The target is a uracil-DNA glycosylase-like domain-containing protein from unclassified Caudoviricetes.

Target sequence: MIRKTVLLGMNNPDPNDAFATQKKTGSGYRLLSFMNEYLRPRKIEIGGYDFERFFDRMNVLDTAEWDLAAAISRREEILEKVRGRRVIVCGASTILALGLNPDLLRNHTYSVSIGDYFNWRKHNKTTWCRFPHPSGANRLFNLESYRVAAGKVLWEEIANGVGWASHALMPNEAYLVNYYREPKERFSYPPT

Starting minibinder, 63 residues: MIKNMTFKELEKEFSKEFAEIKSKKRSGELNKDETFEALGKLFAKFSKLRKEVQREKLKRKAQ

In silico complex, binder last:
Amino acid sequence: MIRKTVLLGMNNPDPNDAFATQKKTGSGYRLLSFMNEYLRPRKIEIGGYDFERFFDRMNVLDTAEWDLAAAISRREEILEKVRGRRVIVCGASTILALGLNPDLLRNHTYSVSIGDYFNWRKHNKTTWCRFPHPSGANRLFNLESYRVAAGKVLWEEIANGVGWASHALMPNEAYLVNYYREPKERFSYPPT
Amino acid sequence: MIKNMTFKELEKEFSKEFAEIKSKKRSGELNKDETFEALGKLFAKFSKLRKEVQREKLKRKAQ
Repeated sequence: MIRKTVLLGMNNPDPNDAFATQKKTGSGYRLLSFMNEYLRPRKIEIGGYDFERFFDRMNVLDTAEWDLAAAISRREEILEKVRGRRVIVCGASTILALGLNPDLLRNHTYSVSIGDYFNWRKHNKTTWCRFPHPSGANRLFNLESYRVAAGKVLWEEIANGVGWASHALMPNEAYLVNYYREPKERFSYPPT
Repeated sequence: MIKNMTFKELEKEFSKEFAEIKSKKRSGELNKDETFEALGKLFAKFSKLRKEVQREKLKRKAQ
């Protein structure tokens, strides 16, 4: 049985709702928009509810505050949770926290290219794809080529997972109702 | 039809149509690209239907 691809970041204002798509300033909203930008020539638009349910969404930290030392203290727990999985890892801090920097943060001398991102490589039975941090301030995503490449990876992980999705798509009315609540009334939906 | 449909009913219909696409992919009736297109259309269809159900619920709450 193939498991859902993991979206892995450092932290989130709501620590129980990593990559939530409802907040326009959030990483989840931006990733959803990149996927829909990639899909636009096909005249397809995917809703945030489907985005959220087709990925396992995680942060290294279980708190809202960014804290590298705290993240490092959770390294072994997180590495075990993602062992044998496909992981989209967002941001250099997340890679550093997990001790993956020699293997995932390679730079060629004096150059950075799109090839440093959006490519899959295996390390310790986990398959990793590096994304730039999808914050609104990240200038790399001012480039269409970066947005489209990110969107392509995201869409392909959903579509290639057709074989694993049956149990992930069991009817879940509570999650759907919560997704459409007013923002102040929303609560973090426990993983199922 | 949408006026009386619940989110639970929509999710059951979504799961049924998704399972049909999976079956066609497994049988070889759909290739990889055809499966991608079918999934995209499915997601777009139900995203729209979910928004319509929510819109109707808000209209009734406001009355």

All structures and binding effects here are computed, and would need experiments to confirm them.

## Step 1: positions 11, 15 and 50

Do E to D at position 11, S to E at 15 and R to A at 50 strengthen binding? No, predicted binding gets much weaker, so the starting design remains the incumbent, the best so far.

In that design, binder E11 and R50 form salt bridges with target R53 and D50 respectively, and binder S15 hydrogen-bonds to the backbone of target L169. Alanine cannot keep a salt bridge, but the variant has no reliable placement, so the cause is uncertain.

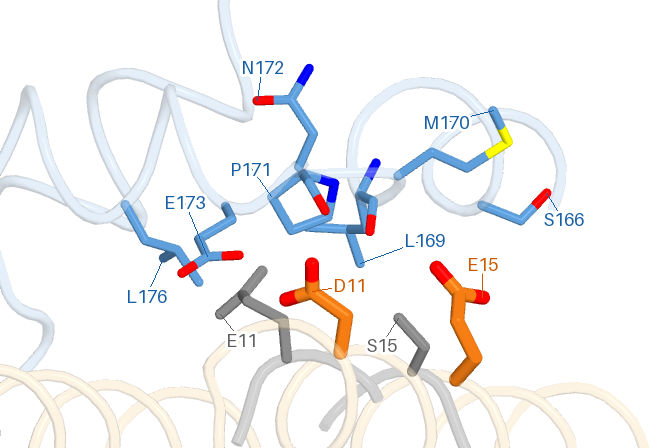
Mutations at 11 and 15 near target L169, P171 and L176, with old side chains gray, new ones orange and target residues blue. Dashes in these pictures mark polar contacts in a single prediction; only those that persist from model to model count as bonds in the text.

## Step 2: positions 7, 18 and 43

Are F to R at position 7, F to L at 18 and F to Y at 43 worth making? Probably not; binding is predicted to fall sharply.

Binder F7 rests against target L176, V177 and Y180, F18 against target L169, and F43 among target I46, F54, W155 and I158. No dependable complex emerges, perhaps because a charge and a hydroxyl suit these greasy surfaces poorly.

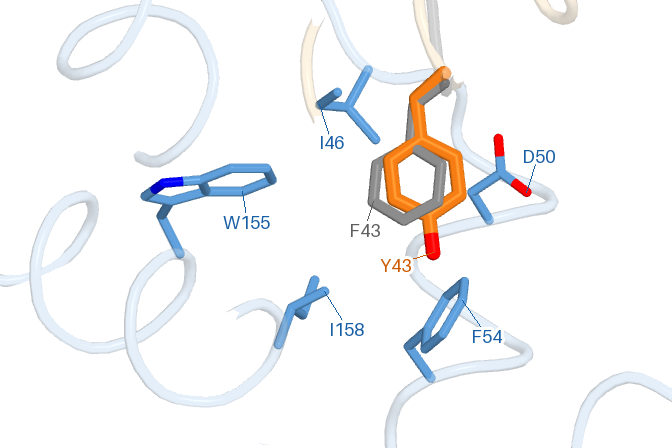
F to Y at 43, overlaid on the incumbent's pose, with target I46, F54, W155 and I158.

## Step 3: position 18

How does predicted affinity respond to F to R at position 18? It falls.

The ring that lay against target L169 becomes a flexible, charged chain, and the binder's placement turns uncertain. This lone mutation suggests the site prefers an aromatic group.

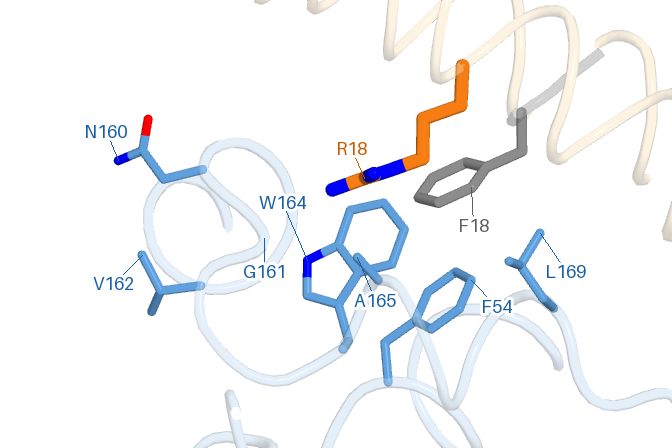
F to R at 18, near target F54, W164 and L169.

## Step 4: positions 37, 39 and 50

Do E to K at position 37, L to F at 39 and R to K at 50 tighten binding? No, modelled binding is far weaker.

Binder E37 only grazes the target, but L39 sits against target W155 and A159, and R50 against target Y49 and Y180. Phenylalanine may crowd its site, and lysine lacks arginine's flat, stackable end. Without a credible complex, both remain guesses.

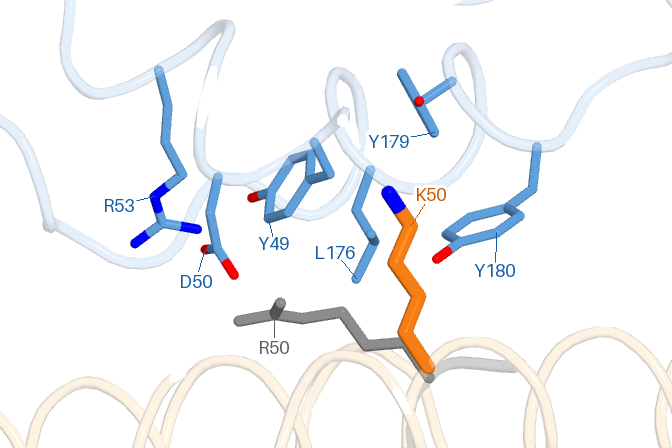
R to K at 50, overlaid on the incumbent's pose, with target Y49, D50 and Y180.

## Step 5: positions 12, 22, 39 and 50

Is it worth combining K to F at position 12, K to R at 22, L to E at 39 and R to Y at 50? Probably not; a large loss of binding is predicted.

Binder K12 brushes target P171, and K22 leans on target V162. The variant cannot be placed reliably, but likelier culprits are the charge introduced beside target W155 and the removed partner for target D50.

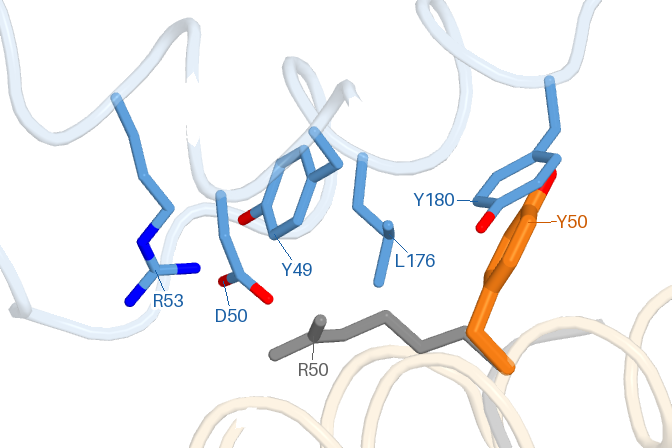
R to Y at 50, overlaid on the incumbent's pose, with target Y49, D50 and R53.

## Step 6: positions 11, 19 and 22

What happens to predicted affinity with E to D at position 11, A to D at 19 and K to I at 22? It rises, and all three mutations enter the incumbent.

The shorter D11 keeps the hydrogen bond to target Y49 and the salt bridge to target R53. D19 hydrogen-bonds to target W164, where alanine had no lasting contact, while I22 only skims target A159 and G161. Elsewhere, binder K57 gains a salt bridge to target E173. No mutation can claim the credit alone.

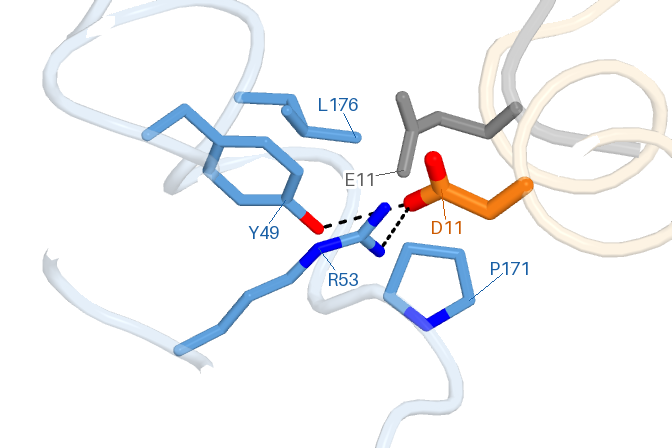
E to D at 11, with target Y49, R53, P171 and L176.

## Step 7: position 26

Does R to T at position 26 strengthen binding? No, computed binding weakens greatly.

Binder R26 just reaches target N160 and G161, whereas threonine makes no lasting contact. Binder F14 also comes away from target W164. Arginine's reach may help seat the first helix, though its light contacts hardly explain so large a loss.

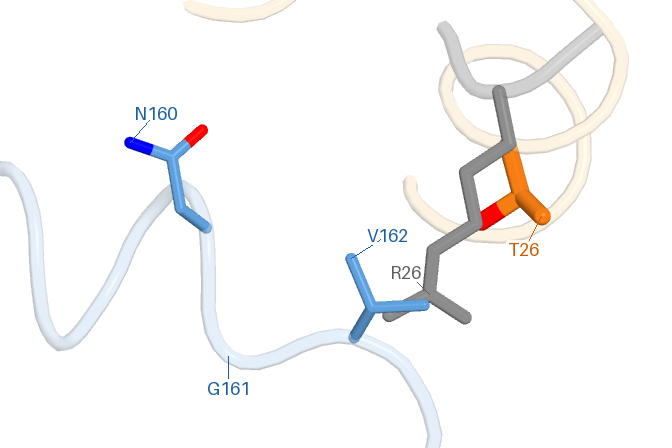
R to T at 26, beside target N160, G161 and V162.

## Step 8: positions 15, 25, 39 and 50

Would S to L at position 15, K to Y at 25, L to V at 39 and R to Y at 50 pay off? Probably not; binding is expected to drop steeply.

In the incumbent, S15 touches target S166 and K25 hydrogen-bonds to target N160. The variant alters both, shortens the side chain against target W155 and removes the charge facing target D50. Any of these might matter, as its bound arrangement is unresolved.

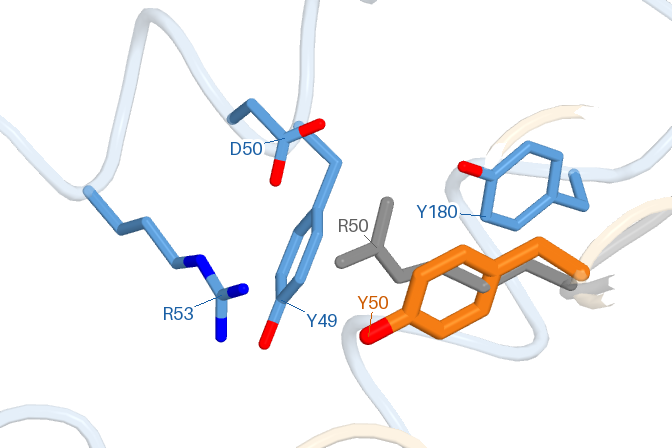
R to Y at 50, overlaid on the incumbent's pose, with target Y49, D50 and Y180.

## Step 9: position 19

How does D to N at position 19 change predicted affinity? It holds steady, and D19 stays.

The hydrogen bond to target W164 gives way to contact with target S166, and binder F14 loses touch with target R53. Neither that bond nor the charge at 19 seems essential.

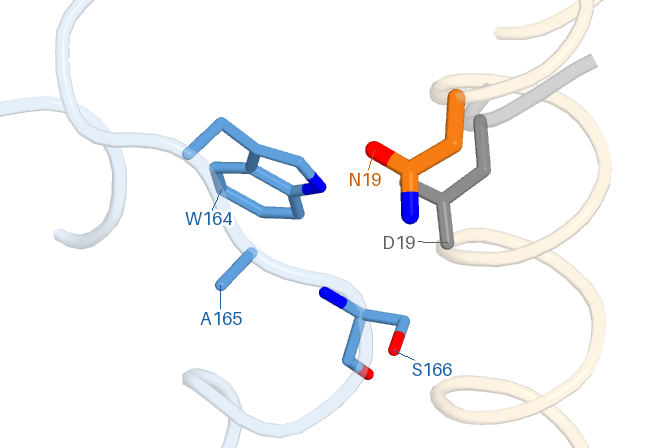
D to N at 19, with target W164, A165 and S166.

## Step 10: positions 6, 32 and 61

Do T to N at position 6, K to Y at 32 and K to E at 61 improve binding? No, predicted binding stays about the same, and the incumbent stands.

None of the original residues engages the target consistently. The new Y32 hydrogen-bonds to target Y38, but a peripheral bond like this may do little more than replace one to water.

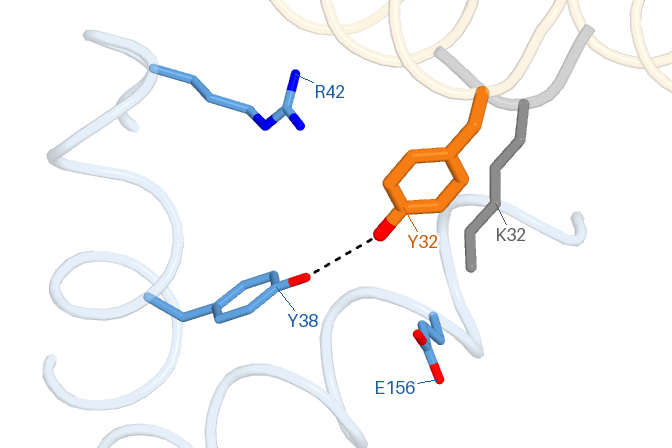
K to Y at 32, with target Y38, R42 and E156.

## Step 11: positions 11, 36, 43 and 57

Are D to T at position 11, F to M at 36, F to I at 43 and K to Q at 57 worthwhile? Probably not; much weaker binding is predicted.

The salt bridges to target R53 and E173 disappear. Binder M36 still meets target W155, but I43 loses target W155 and I158. The binder shifts, and its F14 leaves target R53, F54 and W164. Plausibly, the mutations loosen polar and hydrophobic anchors together.

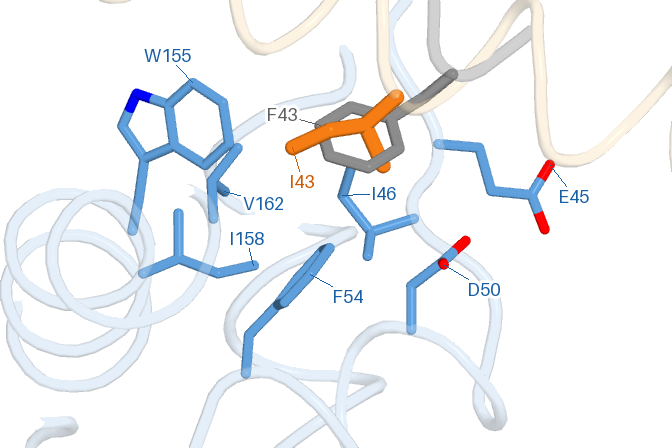
F to I at 43, among target I46, F54, W155 and I158.

## Step 12: positions 7, 15, 50 and 57

Where does predicted affinity go with F to L at position 7, S to P at 15, R to Q at 50 and K to R at 57? It falls a long way.

Arginine could preserve the pairing with target E173, but glutamine offers target D50 no charge, and leucine offers target L176 and V177 less surface. Proline may also distort the first helix. There is no trustworthy structure to separate these possibilities.

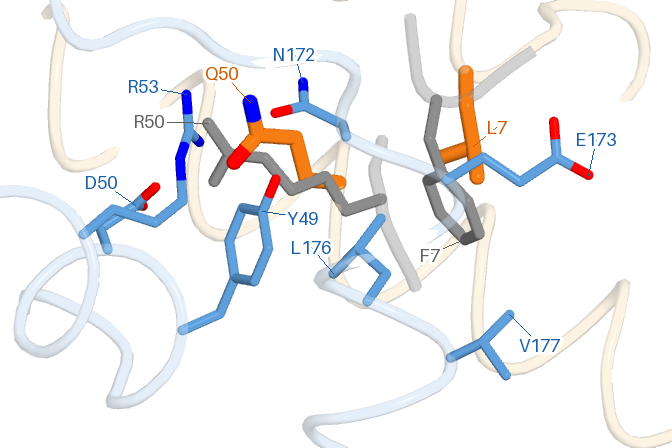
R to Q at 50 and F to L at 7, with target Y49, D50, L176 and V177.

## Step 13: position 32

Does K to I at position 32 strengthen binding? No, modelled binding is essentially unchanged, so K32 stays.

Neither side chain keeps hold of the target here, so the added hydrophobic surface apparently goes unused.

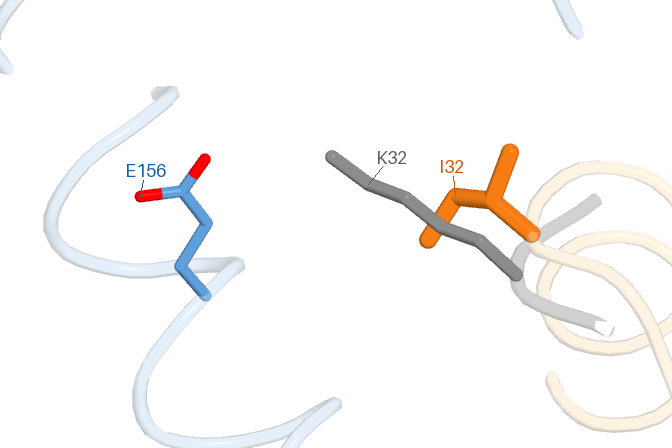
K to I at 32, near target E156.

## Step 14: position 18

Is F to Y at position 18 worth it? Probably, yes. A gain in binding is predicted, and Y18 joins the incumbent.

The ring still lies against target F54 and W164, gives up contact with target G161, and now hydrogen-bonds to the backbone of target I158. The hydroxyl likely helps by adding a polar link while preserving aromatic packing.

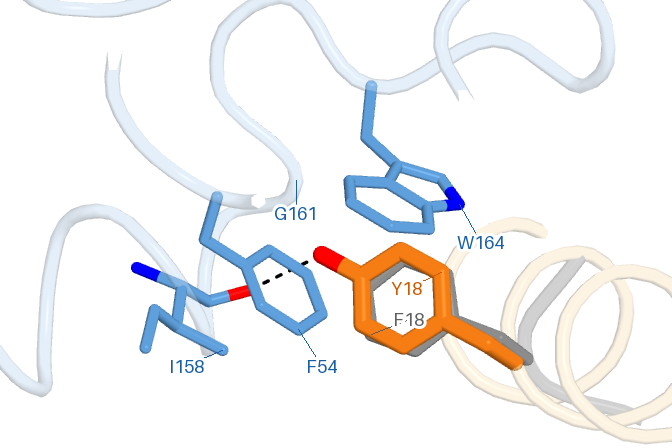
F to Y at 18, with target F54, I158, G161 and W164.

## Step 15: positions 7, 11, 25 and 50

What do F to L at position 7, D to S at 11, K to A at 25 and R to Q at 50 do to predicted affinity? It drops heavily.

The mutations remove the ring against target L176, the charges facing target R53 and D50, and the hydrogen-bond donor for target N160. No convincing complex results, perhaps because so much is removed at once.

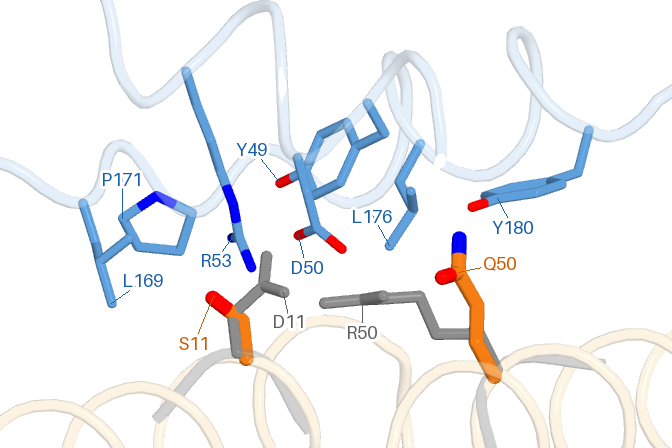
D to S at 11 and R to Q at 50, overlaid on the incumbent's pose, with target Y49, D50 and R53.

## Step 16: positions 18, 32, 36 and 50

Do Y to R at position 18, K to P at 32, F to L at 36 and R to Y at 50 strengthen binding? No, predicted binding is far weaker.

Binder K32 only brushes target E156, while F36 covers a target patch including Y38, R42 and W155. The new contacts are unknown, but arginine at 18 has already hurt on its own, and tyrosine at 50 again removes a salt bridge.

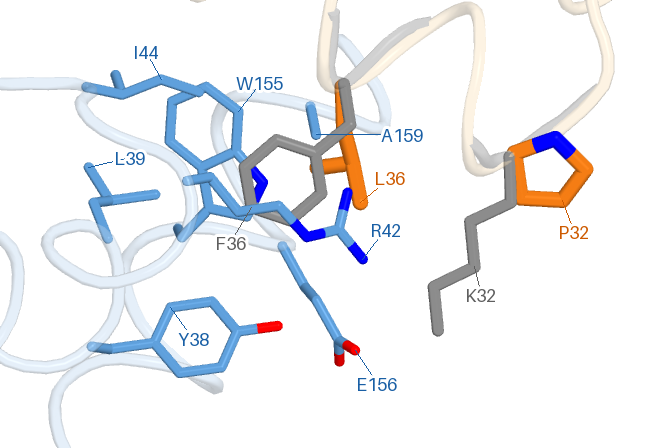
F to L at 36 and K to P at 32, overlaid on the incumbent's pose, with target Y38, W155 and E156.

## Step 17: positions 2, 36, 47 and 57

Is it worth making I to L at position 2, F to T at 36, S to I at 47 and K to V at 57? Probably, yes. Stronger binding is predicted, and all four are kept.

Position 2 stays clear of the target. T36 retains only target W155 from phenylalanine's broad patch, and I47 newly grazes target E45, I46, G47 and D50. V57 trades the salt bridge with target E173 for hydrophobic contact with target V177. These mixed changes do not clearly explain the gain.

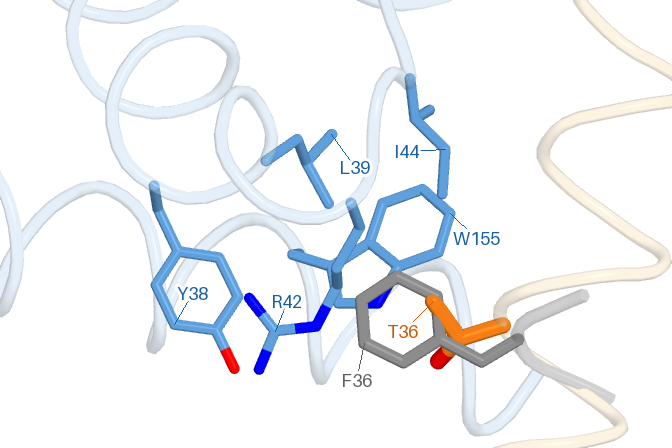
F to T at 36, with target Y38, L39, R42, I44 and W155.

## What this target wants

The design from step 17 is the best overall, with far better predicted binding than the start.

Final sequence: MLKNMTFKELDKEFSKEYDEIISKKRSGELNKDETTEALGKLFAKFIKLRKEVQREVLKRKAQ

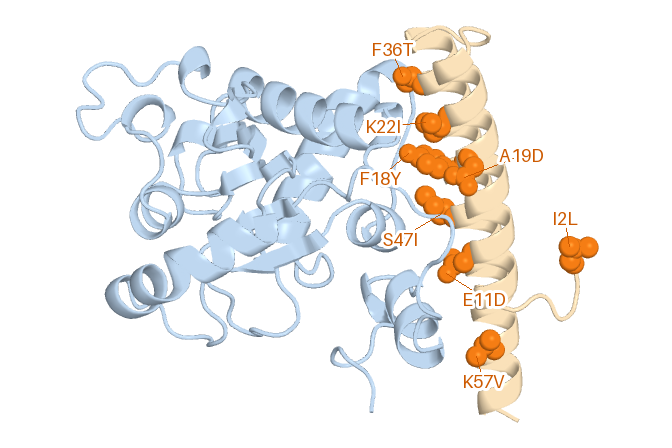
The final complex, with the target pale blue, the binder pale orange and side chains that differ from the start as orange spheres.

The predictions favor a largely aromatic core spanning both binder helices. F7 covers target L176 and V177, F14 and Y18 meet target F54 and W164, and L39 and F43 lie against target W155. The cleanest evidence is at 18, where tyrosine beats phenylalanine and arginine does worse than phenylalanine.

Around that core, they favor complementary polar groups: an acid at 11 for target Y49 and R53, arginine at 50 for target D50, and arginine at 26, which in the final model hydrogen-bonds to the backbone of target N160 and G161. Binder Q54, V57 and L58 gather around target V177. Positions 19 and 32 tolerate some variation, and 36 need not be aromatic.

The predictions argue against shortening binder R26 to threonine or putting charge in the core. Every variant replacing binder F7, S15, L39, F43 or R50 also fares much worse. Those changes always come with other mutations, so keeping these residues is prudent, though none is shown to be individually essential.